The target is the DNA-binding response regulator of the two-component system with EnvZ, from Pseudomonadota.

Target sequence: MYPLAATLRGLISAPPTMTSMDMQQHCVLVVDDDPDLRKLIGEFLSAHGYQVDVAGNAAEMRKSVAQRRPDLIVLDVMMPGEDGLSAARALASERGSPAVIMLRALGNDTDRIIGLEVGADDCLAKPCNPRELLARVRALLRRRQAGRE

Starting binder sequence: PSLAREILRSFAEALRQIAALLRREGEERLRRATVAQRDAFIAASRRGHAEGLDVAGEFIGYMEARRGQLSEEVKWWVTQMRIVLERYRASQ

Structure prediction before any mutation:
Amino acid sequence: MYPLAATLRGLISAPPTMTSMDMQQHCVLVVDDDPDLRKLIGEFLSAHGYQVDVAGNAAEMRKSVAQRRPDLIVLDVMMPGEDGLSAARALASERGSPAVIMLRALGNDTDRIIGLEVGADDCLAKPCNPRELLARVRALLRRRQAGRE
Amino acid sequence: PSLAREILRSFAEALRQIAALLRREGEERLRRATVAQRDAFIAASRRGHAEGLDVAGEFIGYMEARRGQLSEEVKWWVTQMRIVLERYRASQ
Repeated sequence: MYPLAATLRGLISAPPTMTSMDMQQHCVLVVDDDPDLRKLIGEFLSAHGYQVDVAGNAAEMRKSVAQRRPDLIVLDVMMPGEDGLSAARALASERGSPAVIMLRALGNDTDRIIGLEVGADDCLAKPCNPRELLARVRALLRRRQAGRE
Repeated sequence: PSLAREILRSFAEALRQIAALLRREGEERLRRATVAQRDAFIAASRRGHAEGLDVAGEFIGYMEARRGQLSEEVKWWVTQMRIVLERYRASQ
């Protein structure tokens, strides 16, 4: 009688490697001028396995990108100073640009259209479901990782 | 006119999500208060956009006073509601 455990071990020991999924910690930059929401998004994404940087305005965003280039940016388009669309456009023109999810105000169809035209990968209206945000972050990063191969 | 109505609709959904979260978390006192406030919000919104927004503001204040008792997901919804309401009022 041959060992069944050895046969099942071959099938079981090739699980989707949590190690390969978890060894690369993607970097996400959260840009939002509200300190409470910025902290909540950052802590939520950090709890789900991301390395998170935060910025409160476009200047802090540019400084953060220069210090550590993110794989994805969650960007509030209504933040003070240089608007999020202008900042996203500047980043999108660079090689190896991060994925961008824009958080937009309700009822602003112009921001939605402009977001698509400047190359945001996705848009969400606030208030947004945190589980939906996480799912979209995961989907964009998974797609980019697959495209590297 | 469509912006205020869109905000009121989004707040009704946020309140539904908060109530569902509080149920899953076993926070029945806060859940019952949230359901009652959602009912008041819907009724006020039918009377007028400003009345609906005022009820939403009262709920936001109630929950912010209890922020230390809120889970991260509930704080997420309440904080977003506050930001949307503040920005709308500033634009008026």

All structures and effects on binding here are computed, so they are presumably reasonable estimates, not measurements.

## Step 1: Q80F

The binder's Gln80, in helix 4, lies against target Leu37, Pro127 and Cys128 and hydrogen bonds to the Cys128 backbone. What does Q80F do?

Prediction: The swap is computed to be unfavorable, and the starting design remains the current lead. The ring also reaches target Leu40 and Lys126 but cannot make the hydrogen bond, and binder Lys75 and Thr79 lose contacts. These losses probably outweigh the added hydrophobic surface.

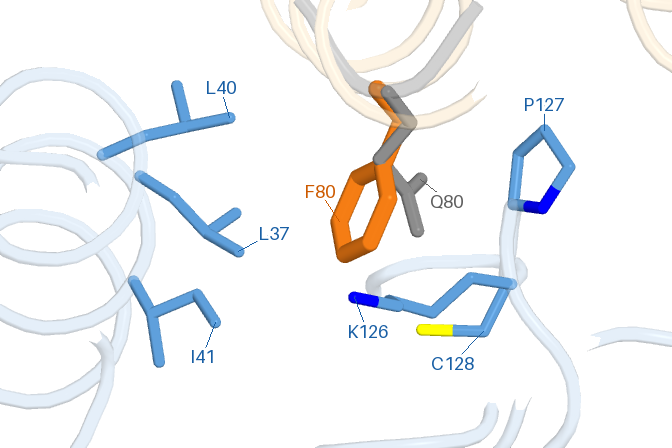
Q80F, with the old side chain in gray, the new one in orange, and target residues including Leu37, Pro127 and Cys128 in blue. These views use one predicted model apiece and draw its polar contacts as dashes; a bond that most other predictions lack is treated as absent in the text.

## Step 2: E73K

Binder Glu73 forms a salt bridge with target Arg131. What happens when E73K reverses its charge?

Prediction: Predicted affinity is lower, so Glu73 stays. Lysine finds no lasting partner on the target. The likely cost is trading an attraction to Arg131 for a positive charge near it.

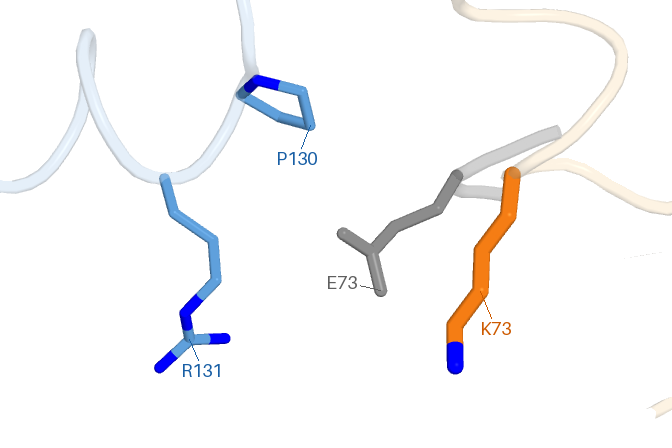
E73K beside target Pro130 and Arg131.

## Step 3: R87Y

Arg87, in the binder's helix 4, makes salt bridges with target Asp33 and Asp76 and sits near the positive target Lys126. How does R87Y fare?

Prediction: Predicted affinity is much higher, and this variant becomes the current lead. Tyrosine rests against target Met78, Ala105 and Leu106. The gain comes despite the loss of arginine's salt bridges and the one from binder Glu73 to target Arg131. A neutral side chain plausibly suits this partly nonpolar patch and relieves repulsion from Lys126.

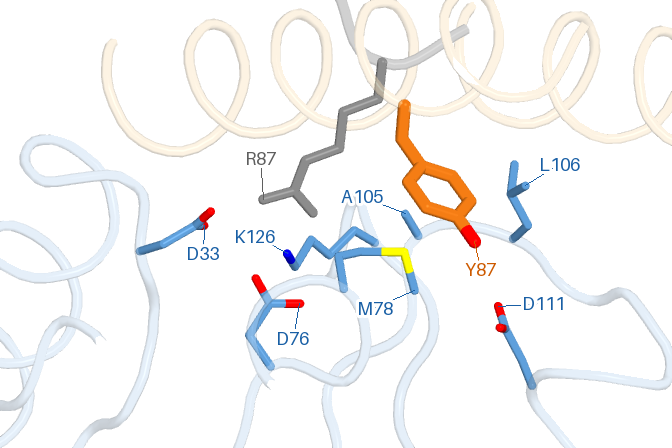
R87Y among target Asp33, Asp76, Met78, Ala105, Leu106 and Lys126.

## Step 4: E73D

In the current lead, binder Glu73 only grazes target Arg131. Does shortening it with E73D matter?

Prediction: The swap is computed to be roughly neutral and is not kept. Aspartate makes no persistent contact, but it preserves the negative charge, and there is probably little interaction to lose in this design.

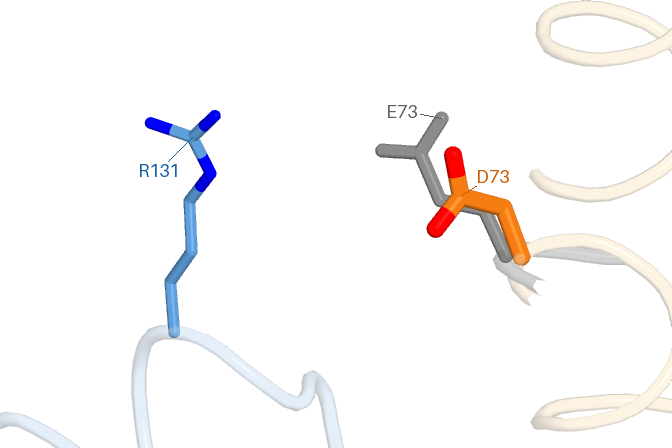
E73D near target Arg131.

## Step 5: V84E

Binder Val84 sits against Ala105 and Lys126 in the target's loops. What follows from V84E?

Prediction: Predicted affinity is far lower, and Val84 stays. The variant cannot be placed reliably on the target, so its contacts offer no explanation. One possibility is that a longer, charged side chain sheds too much water in this spot, even with a lysine nearby.

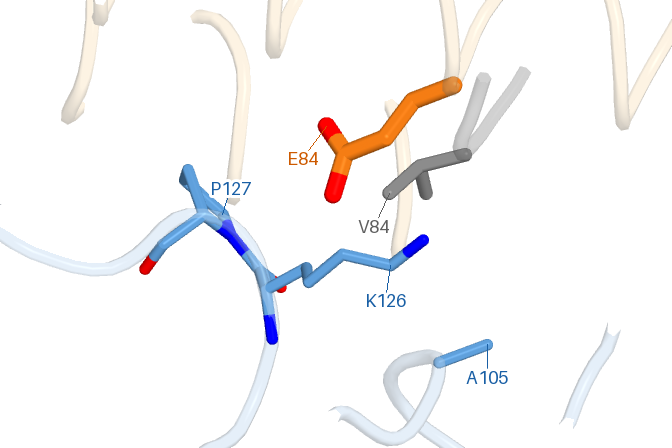
V84E with target Ala105, Lys126 and Pro127.

## Step 6: T79D

Binder Thr79 touches Asp36, Leu37 and Leu40 on a target helix. What is the effect of T79D?

Prediction: This swap is computed to be strongly unfavorable and is dropped. No trustworthy bound arrangement emerges. Judging from where threonine sits, aspartate would put a negative charge beside target Asp36 and against two leucines, probably a poor match for both.

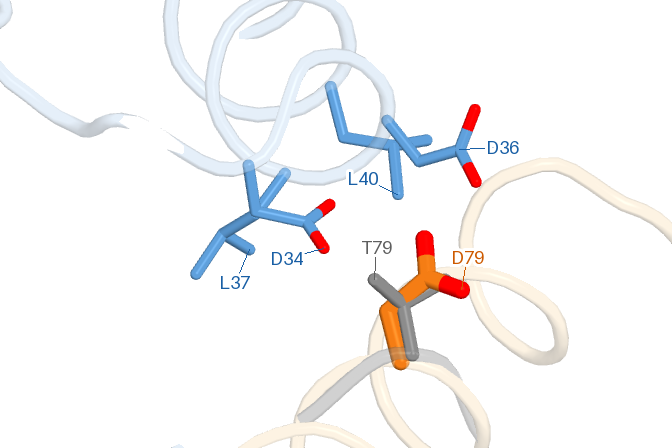
T79D, with the variant overlaid on the earlier design's pose, beside target Asp34, Asp36, Leu37 and Leu40.

## Step 7: E72Y

Binder Glu72 lies close to another negative charge, target Glu43. How does E72Y compare?

Prediction: Predicted affinity is about the same, and the current lead stands. Tyrosine meets target Leu40 and Phe44 and hydrogen bonds to the Leu40 backbone. These added contacts do not explain the flat result; the cost of fitting a large ring may cancel their benefit.

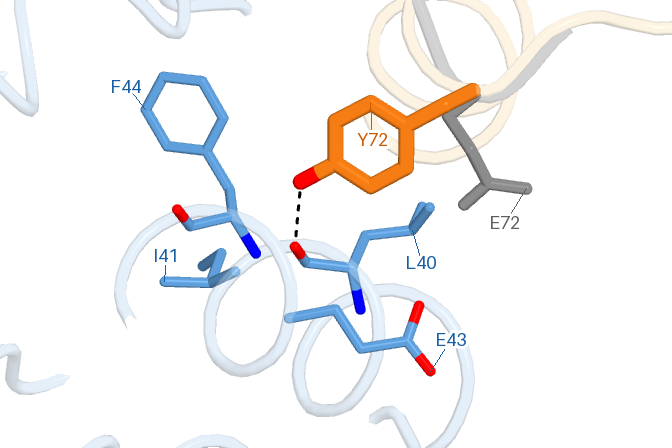
E72Y with target Leu40, Ile41, Glu43 and Phe44.

## Step 8: E72V

With binder Glu72 still next to target Glu43, what does E72V bring?

Prediction: The swap is computed to be favorable and joins R87Y in the current lead. Valine only brushes target Leu40, Glu43 and Phe44. Elsewhere, binder Glu73 regains its salt bridge to target Arg131 and touches Phe44, while binder Glu6 hydrogen bonds to the backbone of target Gly107. The benefit may come from removing repulsion without adding bulk.

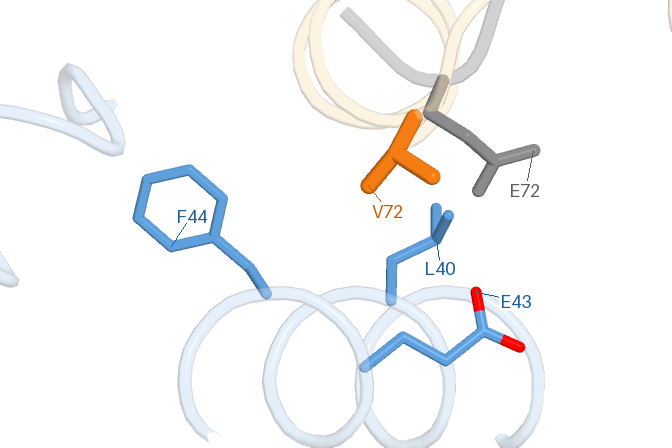
E72V facing target Leu40, Glu43 and Phe44.

## Step 9: V84T

Binder Val84 now leans on target Lys126. What if V84T replaces one of its methyl groups with a hydroxyl?

Prediction: There is little change in predicted affinity, and valine is retained. Threonine makes light contact with target Lys126 and Pro127. It is uncharged and shaped much like valine, which probably accounts for the tolerance.

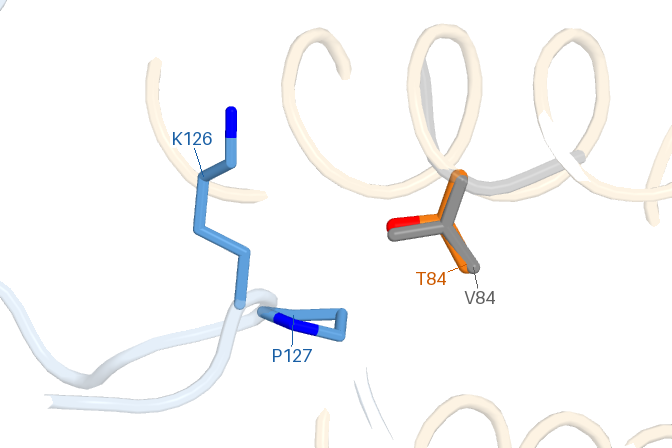
V84T next to target Lys126 and Pro127.

## Step 10: W76M

Binder Trp76 sits among target Leu40, Ile41, Phe44, Pro130 and Leu133 and hydrogen bonds to the backbone of target Cys128. How does W76M turn out?

Prediction: Predicted affinity is higher, and W76M is carried forward. Methionine gives up the hydrogen bond and Leu133 but keeps the other hydrophobic contacts. Binder Phe11 now meets target Pro127, and binder Val72 settles against target Phe44. A slimmer, flexible side chain may fill the pocket while letting the surrounding surfaces fit more closely.

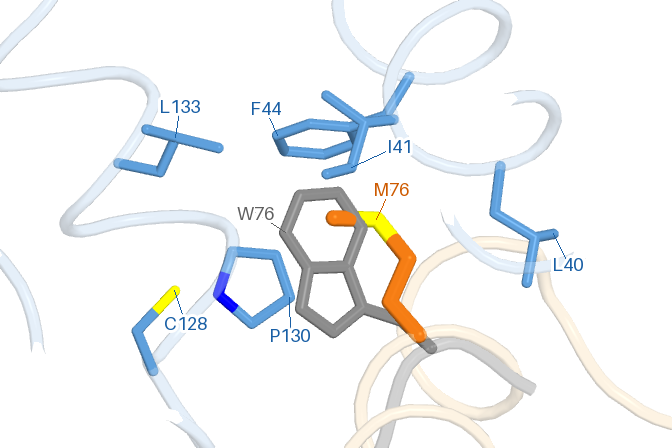
W76M among target Leu40, Ile41, Phe44, Cys128, Pro130 and Leu133.

## Step 11: V72F

Binder Val72 rests on target Phe44. What comes of enlarging it with V72F?

Prediction: The larger residue is computed to be unfavorable, so Val72 stays. Phenylalanine contacts target Leu40 and Glu43 instead of Phe44, and the hydrogen bond from binder Glu6 to target Gly107 disappears. The ring may be too bulky to sit as valine does, nudging the binder aside.

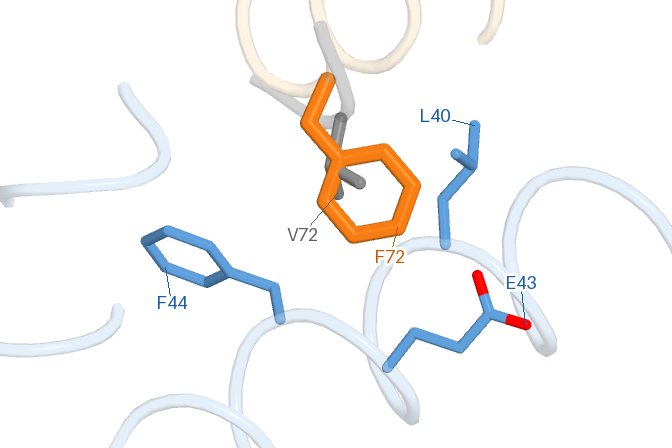
V72F beside target Leu40, Glu43 and Phe44.

## Step 12: Y87H

In the current lead, binder Tyr87 contacts target Met78 and Ala105. Does Y87H make a difference?

Prediction: Predicted affinity is essentially unchanged, and Tyr87 remains. Histidine keeps the contact with Met78 but not with Ala105, suggesting that the latter contributes little.

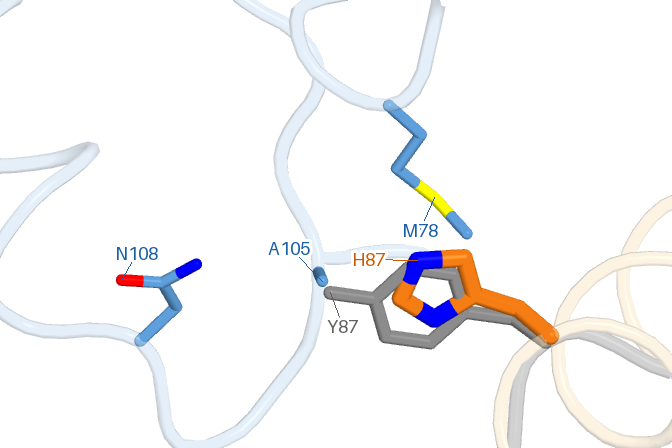
Y87H with target Met78, Ala105 and Asn108.

## Step 13: Y87Q

What happens when Y87Q removes the binder ring that lies against target Met78 and Ala105?

Prediction: The swap is computed to be about neutral and is not adopted. Glutamine still reaches Met78, though binder Phe11 loses touch with target Pro127. A ring appears unnecessary, so the large gain in step 3 probably owes more to removing arginine than to adding tyrosine.

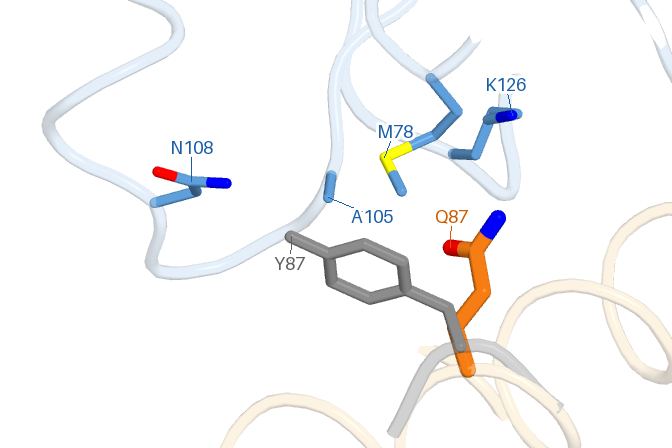
Y87Q near target Met78, Ala105, Asn108 and Lys126.

## Step 14: K75R

Binder Lys75 lies along target Leu40. How does the design respond to K75R?

Prediction: Predicted affinity holds roughly level, and the current lead keeps its lysine. Arginine touches the same leucine, presumably because both side chains offer a stretch of hydrocarbon before their charged tips.

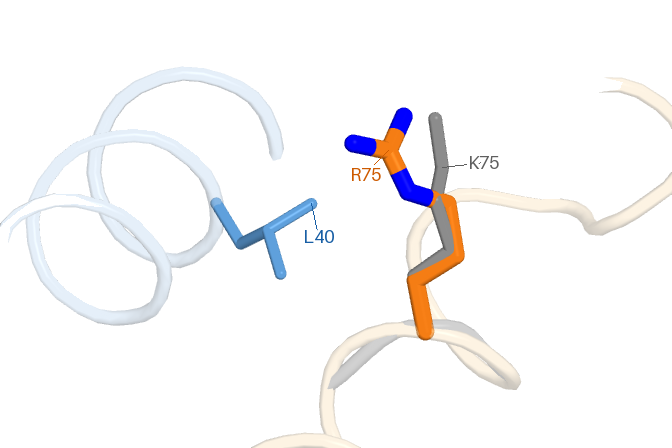
K75R alongside target Leu40.

## Step 15: E6V

Glu6, in the binder's helix 1, hydrogen bonds to the backbone of target Gly107. What is the result of E6V?

Prediction: The computed effect is close to neutral, and Glu6 stays. Valine cannot make that bond and has no consistent contact with the target. The bond seems to be worth little, perhaps because water can satisfy the same groups.

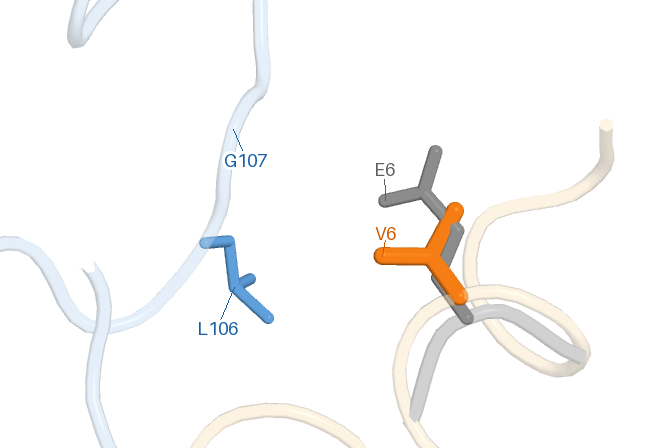
E6V by target Leu106 and Gly107.

## Step 16: R82P

Arg82, in the binder's helix 4, forms salt bridges with target Asp34 and Asp36. Where does R82P leave the design?

Prediction: Predicted affinity stays about where it is, and the swap is not kept. Proline makes no stable target contact, while binder Tyr87 gains a hydrogen bond to target Asn108. That bond may compensate in part, but the contacts do not fully explain why losing the salt bridges and putting proline in a helix cost so little.

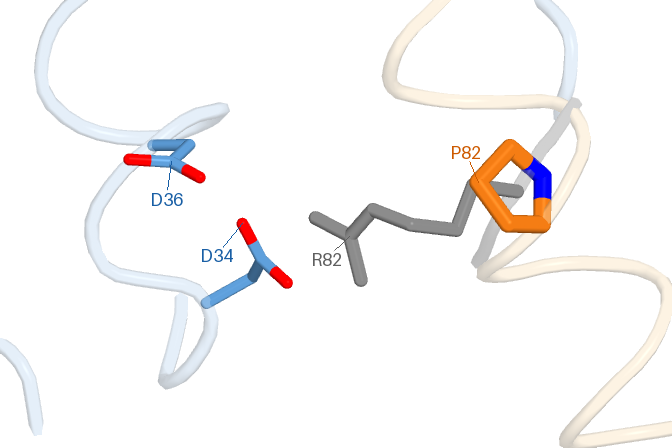
R82P opposite target Asp34 and Asp36.

## What does this target want from a binder?

The best design of the series carries E72V/W76M/R87Y. Its predicted affinity is much higher than that of the starting binder, and its interface is modelled with confidence.

Final binder sequence: PSLAREILRSFAEALRQIAALLRREGEERLRRATVAQRDAFIAASRRGHAEGLDVAGEFIGYMEARRGQLSVEVKMWVTQMRIVLEYYRASQ

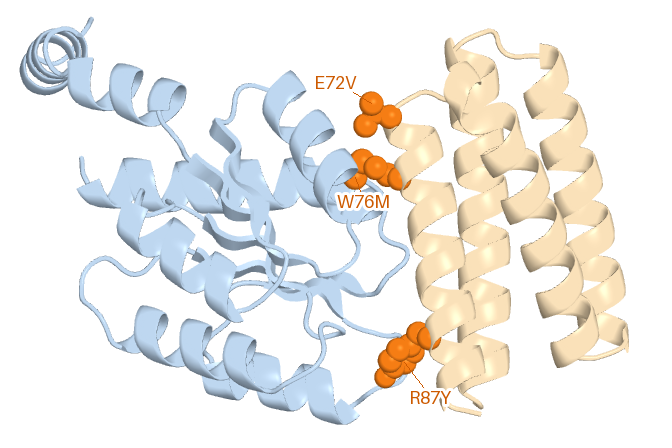
The whole final complex, with the target in pale blue, the binder in pale orange and the side chains changed by E72V/W76M/R87Y as orange spheres.

The predictions favor a binder that lays helix 4 across the target's hydrophobic Leu37, Leu40, Ile41 and Phe44 and the neighboring stretch from Lys126 to Pro130. Binder positions 76, 79, 80 and 84 appear to carry this interface. Flexible, hydrophobic methionine is preferred to tryptophan at 76, threonine to aspartate at 79, and hydrogen-bonding glutamine to phenylalanine at 80, while 84 suits a small, uncharged valine or threonine. Binder Trp77 and Ile83 also sit in the interface, but no swap tests them.

Toward the ends of the helix, the predictions favor avoiding like charges. Binder position 87 does about equally well with tyrosine, histidine or glutamine against target Met78. Position 72 does best with compact valine near target Glu43 and Phe44, and 73 with an acidic side chain near target Arg131. Binder positions 6, 75 and 82 each tolerate the one swap tried.

The binder residues computed to be most unfavorable are aspartate at 79, glutamate at 84 and arginine at 87. Lysine at 73 and phenylalanine at 72 or 80 are also best avoided. More contacts alone do not raise predicted affinity here; a suitable size and charge at each position seem to matter more.